Redesigning an antibody against ribonuclease P protein

The target is the bacterial ribonuclease P protein component: MLPRGNRLTSKRDFERVKQKGTLFNKGSIGLSVYNRGDQKPTRVGIIVSLKVSKKAVDRNKIKRMIRESIRRKLDSFKKGYDIVFLTKTSIIDKDSKSVDGNIANLLERGGLVEK

The starting antibody Fv, numbered sequentially along each chain: VH: EVQLQESGPSLVKPSQTLSLTCSVTGDSISNQKWSWIRKFPGNKLEYMGYIKRKDKKYYHPSLKSRISITRDTSKNQYYLQLNSVTTEDTATYYCASLTRGVWGAGTTVTVSS VL: DIVLTQSPATLSVTPGDSVSLSCRASQSVDDYLHWYQQKSHESPRLLIKYITERHSGIPSRFSGSGSGTDFTLSINSVETEDFGMYFCQQSESDPYTFGGGTKLEIK

The two are predicted to dock like this:
């Protein structure tokens, strides 16, 4: 879905972002931002916990909503970051427009894009 | 590290065009939103407009007929033109990146005959 | 245009006092409410972004709170360098607007 160069994939890199990144929250979504300090493409990870839903179909639907919102904004991203989107249980009741608005807010606050 | 500095005339006659330059150092202006704000006597701040990625622009409706904001990415500068000025345009003019919280030092422009 | 009304217009205090500055919006600005300080002969300085987030380098004695239409900037134990003008600013909708300011002055 996202270009290969924009995917955060390793467990080690996910943990680094979660532990050392700066956390921003908006509605049902959190974003942790880690500055790598280089000029390589920004990499994106998405975590939807089992607390949101034990059904994989639900979690995959939520991941797709978040991924599509990110894909539409990738051309505007600053380079050099690893970022992880985190979800709260209330996201299961949110539609794609609400999710998109919250993602835009978080990306601006995290310094990844300008509104 | 990012710094902005305004330059231009300090005195402009009524009916003329006010032209200001903002010079930006420490970052490229190509991918960000760059604003003009002015502060009137009496401490009232007015957001005038911006230029951003792909030369997209926004102008305050009250100024739309006489304002122009442009840029030159090779010089890392952006510009304000305000046509047909009156004494009510007397203000300190700032260039800024509001989301970064970075402002120029400001330049006071007096409109007077 | 979204009107931001700040109160009081002037607040006279002694260093060491704790103070609260009010900003009220004419309609909801969600969390797109920011606070600036401007001292004499200086450009505005961003203090707080998105209601509660201190900007880099801002002392912890500055804090923000509120939601929707009612917002507060708090300064815990005012220091002599804190005197000056304080503005709220909204970025929820164009045109962005500023409050009329609160002057914090020495008693």
């Amino acid at each position: 879905m996202l270009p290969r160069g924009n995917r955060l994939t390793s467990k080690r890199d996910f943990e680094r972002v979660k532990q050392k990144g700066t956390l921003f929250n908006k509605g049902s979504i959190g974003l942790s931002v880690y500055n790598r300090g280089d000029q390589k493409p920004t990499r994106v990870g998405i975590i939807v916990s089992l607390k949101v839903s034990k059904k994989a179909v639900d979690r995959n639907k939520i991941k797709r909503m978040i991924r599509e919102s990110i894909r539409r904004k990738l051309d505007s991203f600053k380079k050099g970051y690893d970022i992880v989107f985190l979800t709260k249980t209330s996201i299961i009741d949110k539609d794609s427009k609400s999710v998109d608005g919250n993602i835009a807010n978080l990306l601006e606050r995290g310094g990844l894009v300008e509104k | 590290e990012v710094q902005l500095q305004e330059s231009g005339p300090s005195l402009v006659k009524p009916s003329q065009t006010l032209s200001l330059t903002c010079s930006v150092t420490g970052d490229s202006i190509s991918n960000q939103k760059w604003s003009w704000i002015r502060k009137f006597p009496g401490n009232k701040l007015e957001y005038m407009g911006y230029i951003k990625r792909k030369d997209k622009k926004y102008y305050h409706p009250s100024l739309k007929s006489r304002i122009s904001i442009t840029r030159d990415t090779s010089k890392n500068q952006y510009y304000l033109q305000l046509n047909s000025v009156t004494t009510e345009d007397t203000a300190t003019y700032y260039c800024a990146s509001l989301t970064r919280g970075v402002w120029g030092a400001g330049t006071t422009v007096t409109v007077s005959s | 245009d979204i009107v931001l009304t700040q109160s009081p217009a002037t607040l006279s205090v002694t260093p060491g006092d704790s103070v609260s500055l009010s900003c009220r919006a004419s309609q909801s600005v969600d969390d797109y409410l920011h606070w600036y300080q401007q001292k004499s002969h200086e450009s505005p300085r961003l203090l707080i972004k998105y209601i509660t987030e201190r900007h880099s380098g801002i002392p912890s004695r500055f804090s923000g709170s509120g939601s929707g239409t009612d917002f507060t900037l708090s300064i815990n134990s005012v220091e002599t360098e804190d005197f000056g003008m304080y503005f709220c600013q909204q970025s929820e909708s164009d045109p962005y607007t500023f409050g009329g300011g609160t002057k914090l002055e020495i008693k």

All structures and binding effects here are computed and would need experimental confirmation.

1. How does predicted affinity respond to T to L at heavy 99, R to Y at heavy 100 and Y to F at light 32? It falls sharply, so the starting design remains the current lead. The changes remove the hydroxyls with which heavy T99 and light Y32 hydrogen-bond to target E114 and N105, respectively. The variant cannot be placed reliably, and no single change can be blamed.

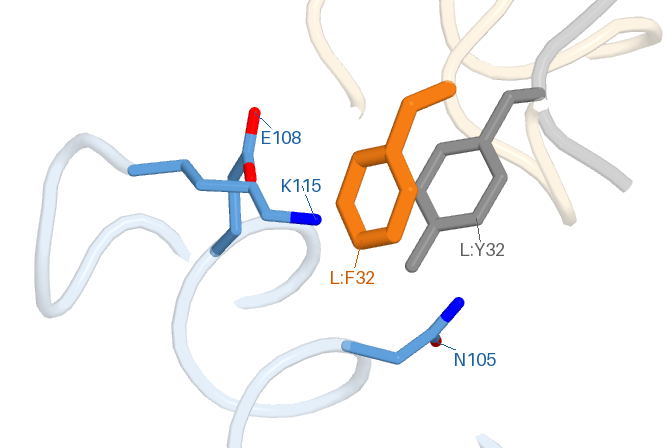
Y to F at light 32, with the old side chain gray, the new one orange, and target N105, E108 and K115 blue. Dashes in these pictures mark polar contacts in a single prediction; some don't hold up in repeat predictions, and the text doesn't count them.

2. Keep or cut Q to N at heavy 32, D to Q at light 31 and S to Q at light 91? Cut; predicted binding is far worse, with no dependable structure. In the current lead, heavy Q32 rests against target E114, light S91 makes a backbone hydrogen bond to target K115, and light D31 forms salt bridges with target K26 and R109. Neutralising that aspartate is one plausible cause.

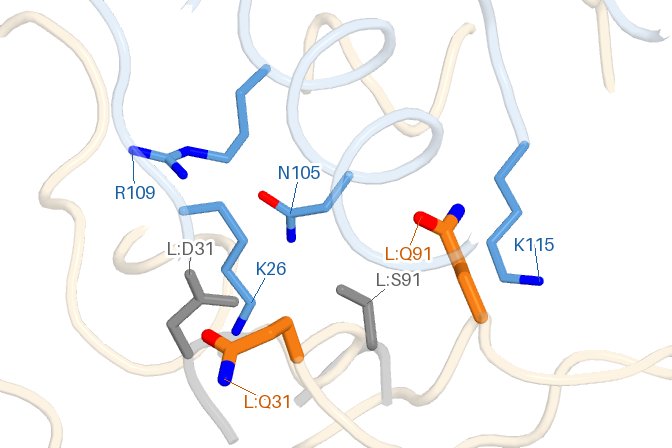
D to Q at light 31 and S to Q at light 91, with target K26, N105, R109 and K115.

3. Is D to E at light 31, alone, going to weaken binding? Yes, greatly, in the prediction. Aspartate holds both salt bridges and a hydrogen bond to target N105, while the glutamate variant has no trustworthy placement. Since the charge is unchanged, one extra methylene may be enough to spoil the geometry.

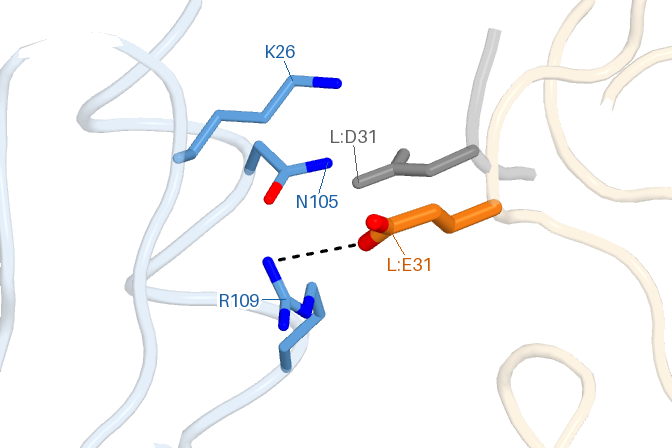
D to E at light 31, with target K26, N105 and R109.

4. What is the effect of D to S at light 31, Y to W at light 32 and Y to Q at light 50? Strongly unfavourable: modelled binding suffers badly. This round replaces the bridging aspartate, the tyrosine contacting target N105 and K115, and the ring lying against target E108 and R109. The new contacts are too uncertain to separate these effects.

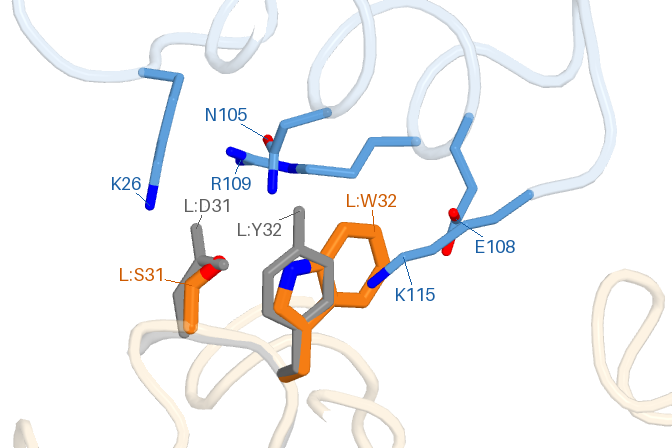
Y to W at light 32 and D to S at light 31, overlaid on the earlier pose, with target K26, N105, R109 and K115.

5. True or false: combining Q to L at heavy 32, T to I at heavy 99 and Y to F at light 50 weakens the binder? False; it is predicted to bind more strongly and becomes the current lead. Heavy L32 now reaches target V113 as well as E114. Heavy I99 trades a hydrogen bond to target E114 for packing against E108 and E114. Light F50 loses the hydrogen bond to target E108 but still covers E108 and R109. Heavy D27 and R53 also gain salt bridges to target K78 and D75, respectively. Nonpolar groups may suit the carbon stretches of the target's charged side chains, though the gain belongs to the three changes jointly.

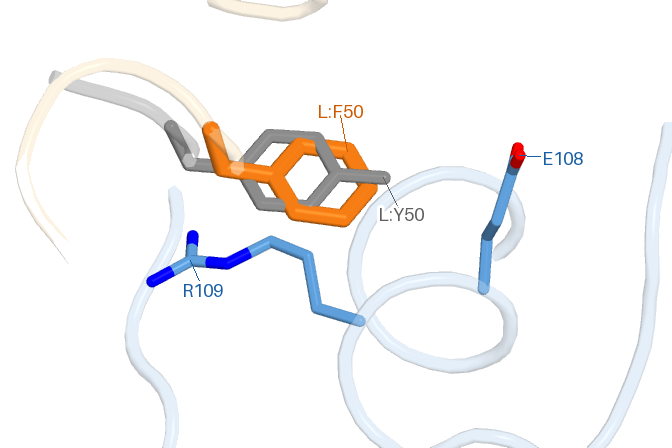
Y to F at light 50, with target E108 and R109.

6. Would one anticipate weaker binding from K to D at heavy 33, Y to H at light 32 and E to Y at light 92? Yes, much weaker binding is expected. All three original residues hold the target's terminal K115: heavy K33 by a hydrogen bond to its backbone, light Y32 by packing, and light E92 by a salt bridge and a backbone hydrogen bond. That grip probably suffers, although no reliable structure shows how.

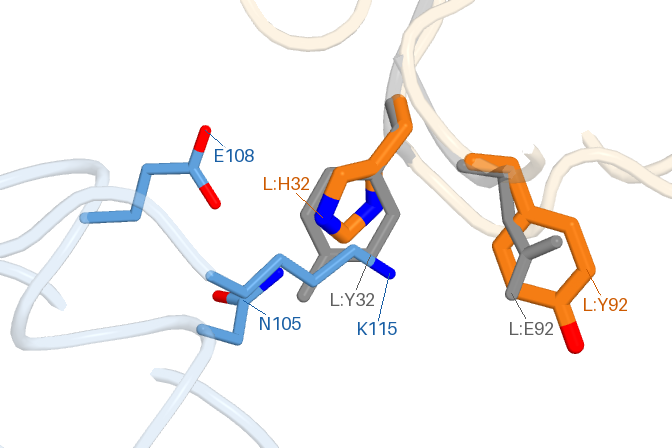
Y to H at light 32 and E to Y at light 92, overlaid on the earlier pose, with target N105, E108 and K115.

7. Where does predicted affinity go with K to Q at heavy 33, D to W at light 30 and F to I at light 50? Steeply down. In the current lead, heavy K33 holds target E114 and K115, light D30 pairs with target K26, and light F50 covers target E108 and R109. With the variant's position unresolved, any of these could account for the drop.

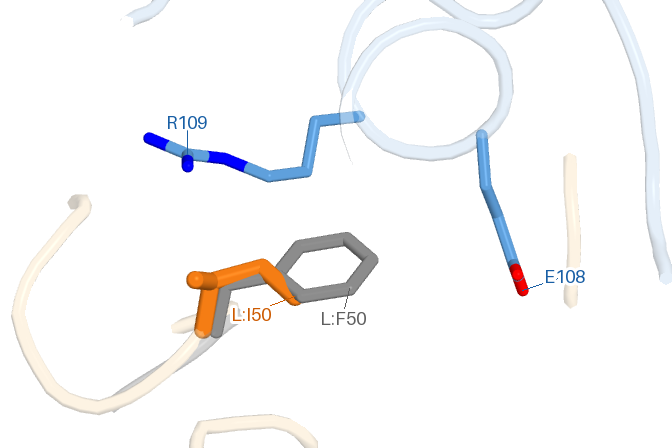
F to I at light 50, overlaid on the earlier pose, with target E108 and R109.

8. What is the call on E to R at light 53: keep, cut or indifferent? Cut; computed binding worsens greatly. The glutamate leans on target F24 and forms a salt bridge with target R109. Arginine would put two positive charges together, so repulsion is a likely explanation, though the variant yields no convincing complex.

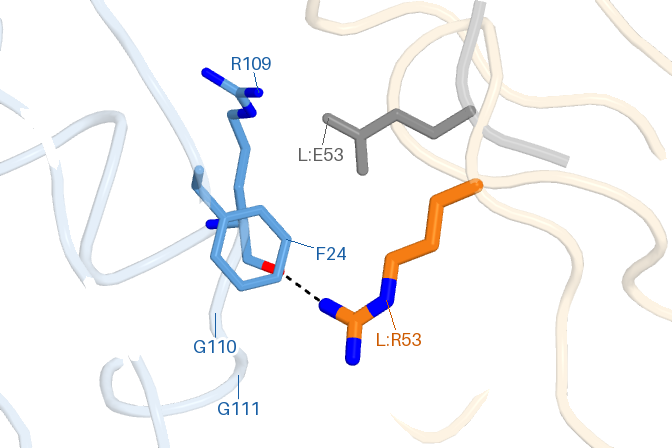
E to R at light 53, with target F24 and R109.

9. Is the variant with F to S at light 50 going to bind worse? Yes, it is predicted to bind far worse, and its placement is uncertain. Serine is presumably too small to replace the ring's contact with target E108 and R109.

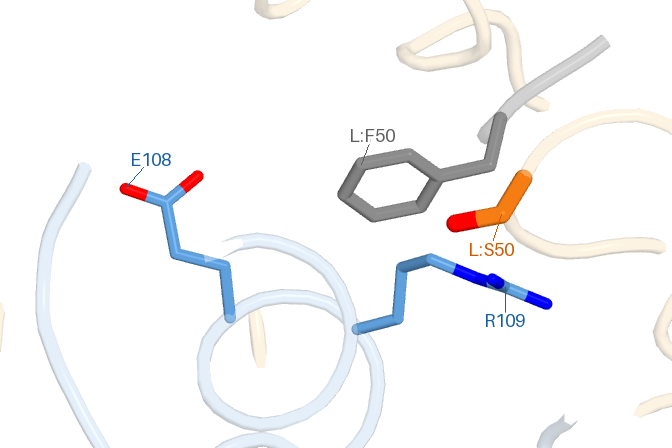
F to S at light 50, with target E108 and R109.

10. How do L to F at heavy 32, Y to G at heavy 58 and Y to R at light 32 affect binding? Unfavourably: predicted binding declines. Heavy F32 contacts target K78 in place of V113, and heavy D27 loses its salt bridge to that lysine. Light R32 gives up target N105 for a salt bridge with E108, but sits close to the like-charged target K115. Heavy 58 makes no steady contact either way. The new bridge apparently cannot offset the combined costs.

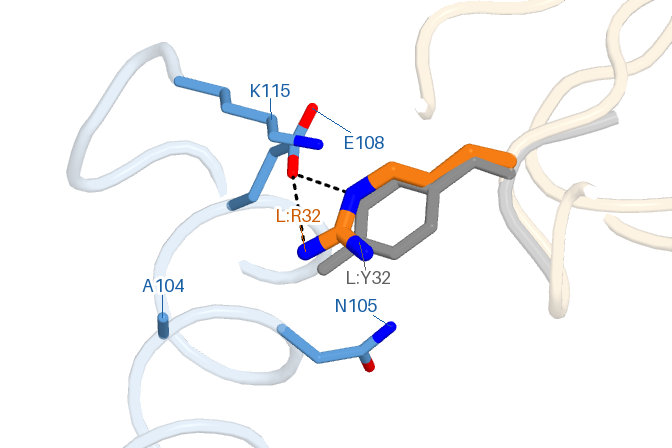
Y to R at light 32, with target N105, E108 and K115.

11. True or false: L to V at heavy 32 makes a weaker binder? True, modelled binding weakens. Leucine sits against target V113 and E114, whereas valine only grazes E114. Heavy D27 also loses its bridge to target K78, and heavy K33 its packing against target E114. Valine is hydrophobic too, but seems to lack the reach.

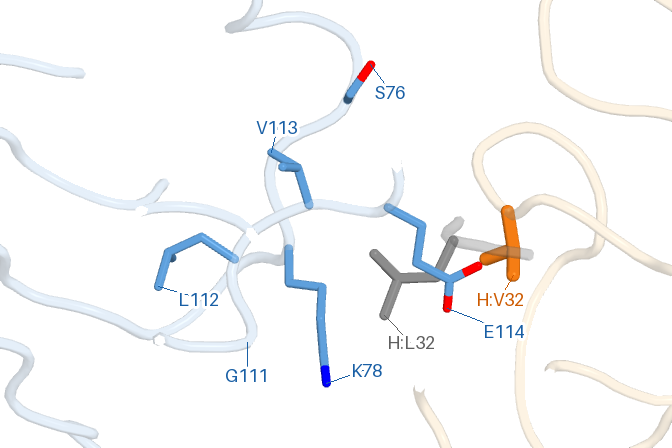
L to V at heavy 32, with target K78, V113 and E114.

12. Would one expect N to Q at heavy 31 to bind less well than the current lead? No; better binding is predicted, and the change is carried forward. Asparagine merely brushes target F77, while glutamine lies against target K78 and hydrogen-bonds to the backbone of K79. Neighbouring heavy L32 shifts from target E114 to K78. Here an extra methylene appears to bring the amide within bonding distance.

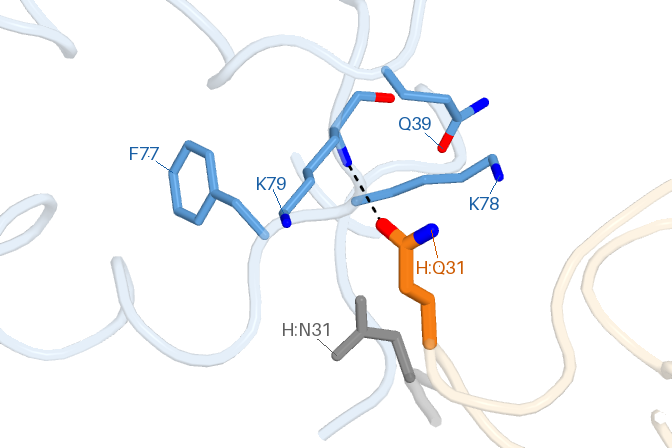
N to Q at heavy 31, with target F77, K78 and K79.

13. What happens to predicted affinity with R to E at heavy 53? It rises, making this variant the current lead. Arginine has packing contacts and hydrogen bonds with both target D75 and S76. Glutamate keeps only those with S76, while heavy K52 gains a hydrogen bond to the backbone of target E114. The loop may settle more comfortably, but the contacts do not fully explain the gain.

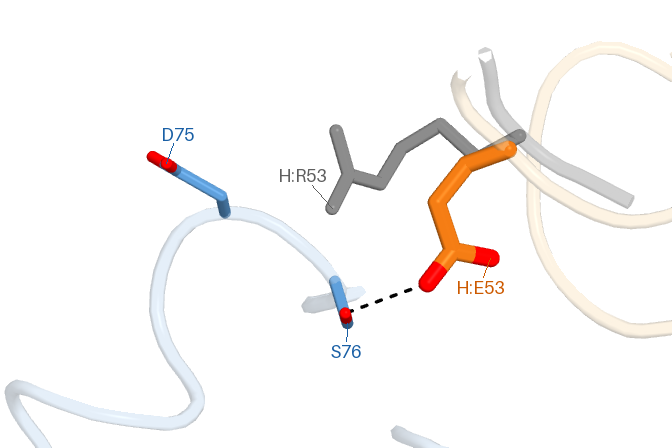
R to E at heavy 53, with target D75 and S76.

14. Should F to E at light 50 be kept or cut? Cut; predicted binding is much worse. Glutamate forms a salt bridge with target R109 but loses the ring's contact with E108, and light D31 lets go of target R109 and N105. The new acid may be competing with that aspartate for the same arginine.

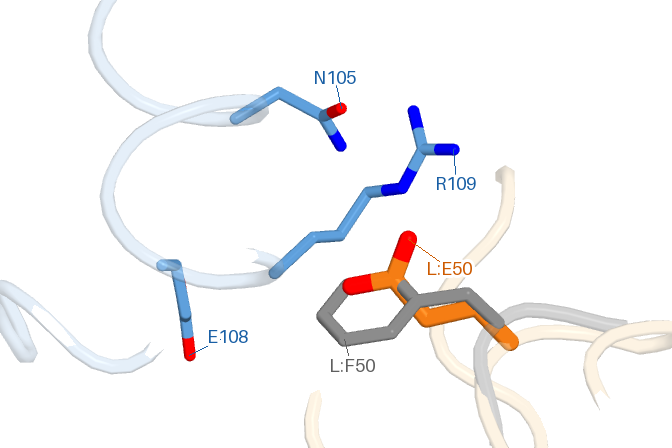
F to E at light 50, with target N105, E108 and R109.

15. Will K to Y at heavy 33, I to L at heavy 99 and R to Y at heavy 100 make binding worse? Yes, far worse in the prediction. Heavy K33 and I99 both contact target E114 in the current lead, where heavy R100 sits near the like-charged target K78. The variant docks differently, with heavy Y33, L99 and Y100 against target R72, D100 and K97, respectively. Losing the hold on the target's tail may outweigh any relief from repulsion.

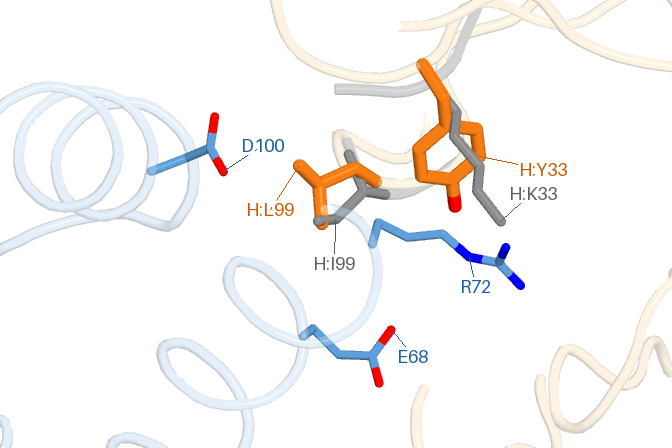
I to L at heavy 99 and K to Y at heavy 33, with the old binder overlaid on the new pose beside target E68, R72 and D100.

The best design comes from round 13 and is predicted to bind far better than the start. It carries N to Q at heavy 31, Q to L at heavy 32, R to E at heavy 53, T to I at heavy 99 and Y to F at light 50: VH: EVQLQESGPSLVKPSQTLSLTCSVTGDSISQLKWSWIRKFPGNKLEYMGYIKEKDKKYYHPSLKSRISITRDTSKNQYYLQLNSVTTEDTATYYCASLIRGVWGAGTTVTVSS VL: DIVLTQSPATLSVTPGDSVSLSCRASQSVDDYLHWYQQKSHESPRLLIKFITERHSGIPSRFSGSGSGTDFTLSINSVETEDFGMYFCQQSESDPYTFGGGTKLEIK

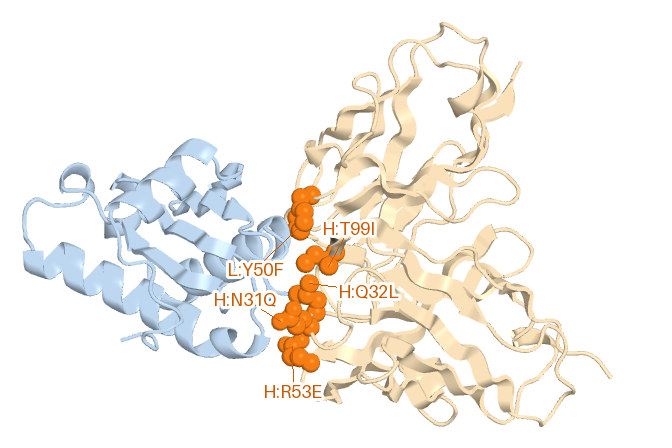
The final complex, with the target pale blue, the binder pale orange and the changed side chains as orange spheres.

On the light chain, the predictions favour acids at 30, 31 and 53 facing target K26 and R109, specifically aspartate at 31, and an aromatic ring at 50 across target E108 and R109. They also favour keeping heavy K33, light Y32 and light E92 around target K115, though these are only ever changed in combinations.

On the heavy chain, they favour enough reach to meet the target's loops: glutamine at 31 against target K78, and leucine at 32 against target K78 and V113. Glutamate at heavy 53 suits target S76, and isoleucine at heavy 99, never tested alone, supplies nonpolar contact with target E108, G111 and E114.

The predictions argue against lengthening light 31, shortening the leucine at heavy 32 to valine, placing a positive charge at light 53, or giving up the ring at light 50, even for a new salt bridge.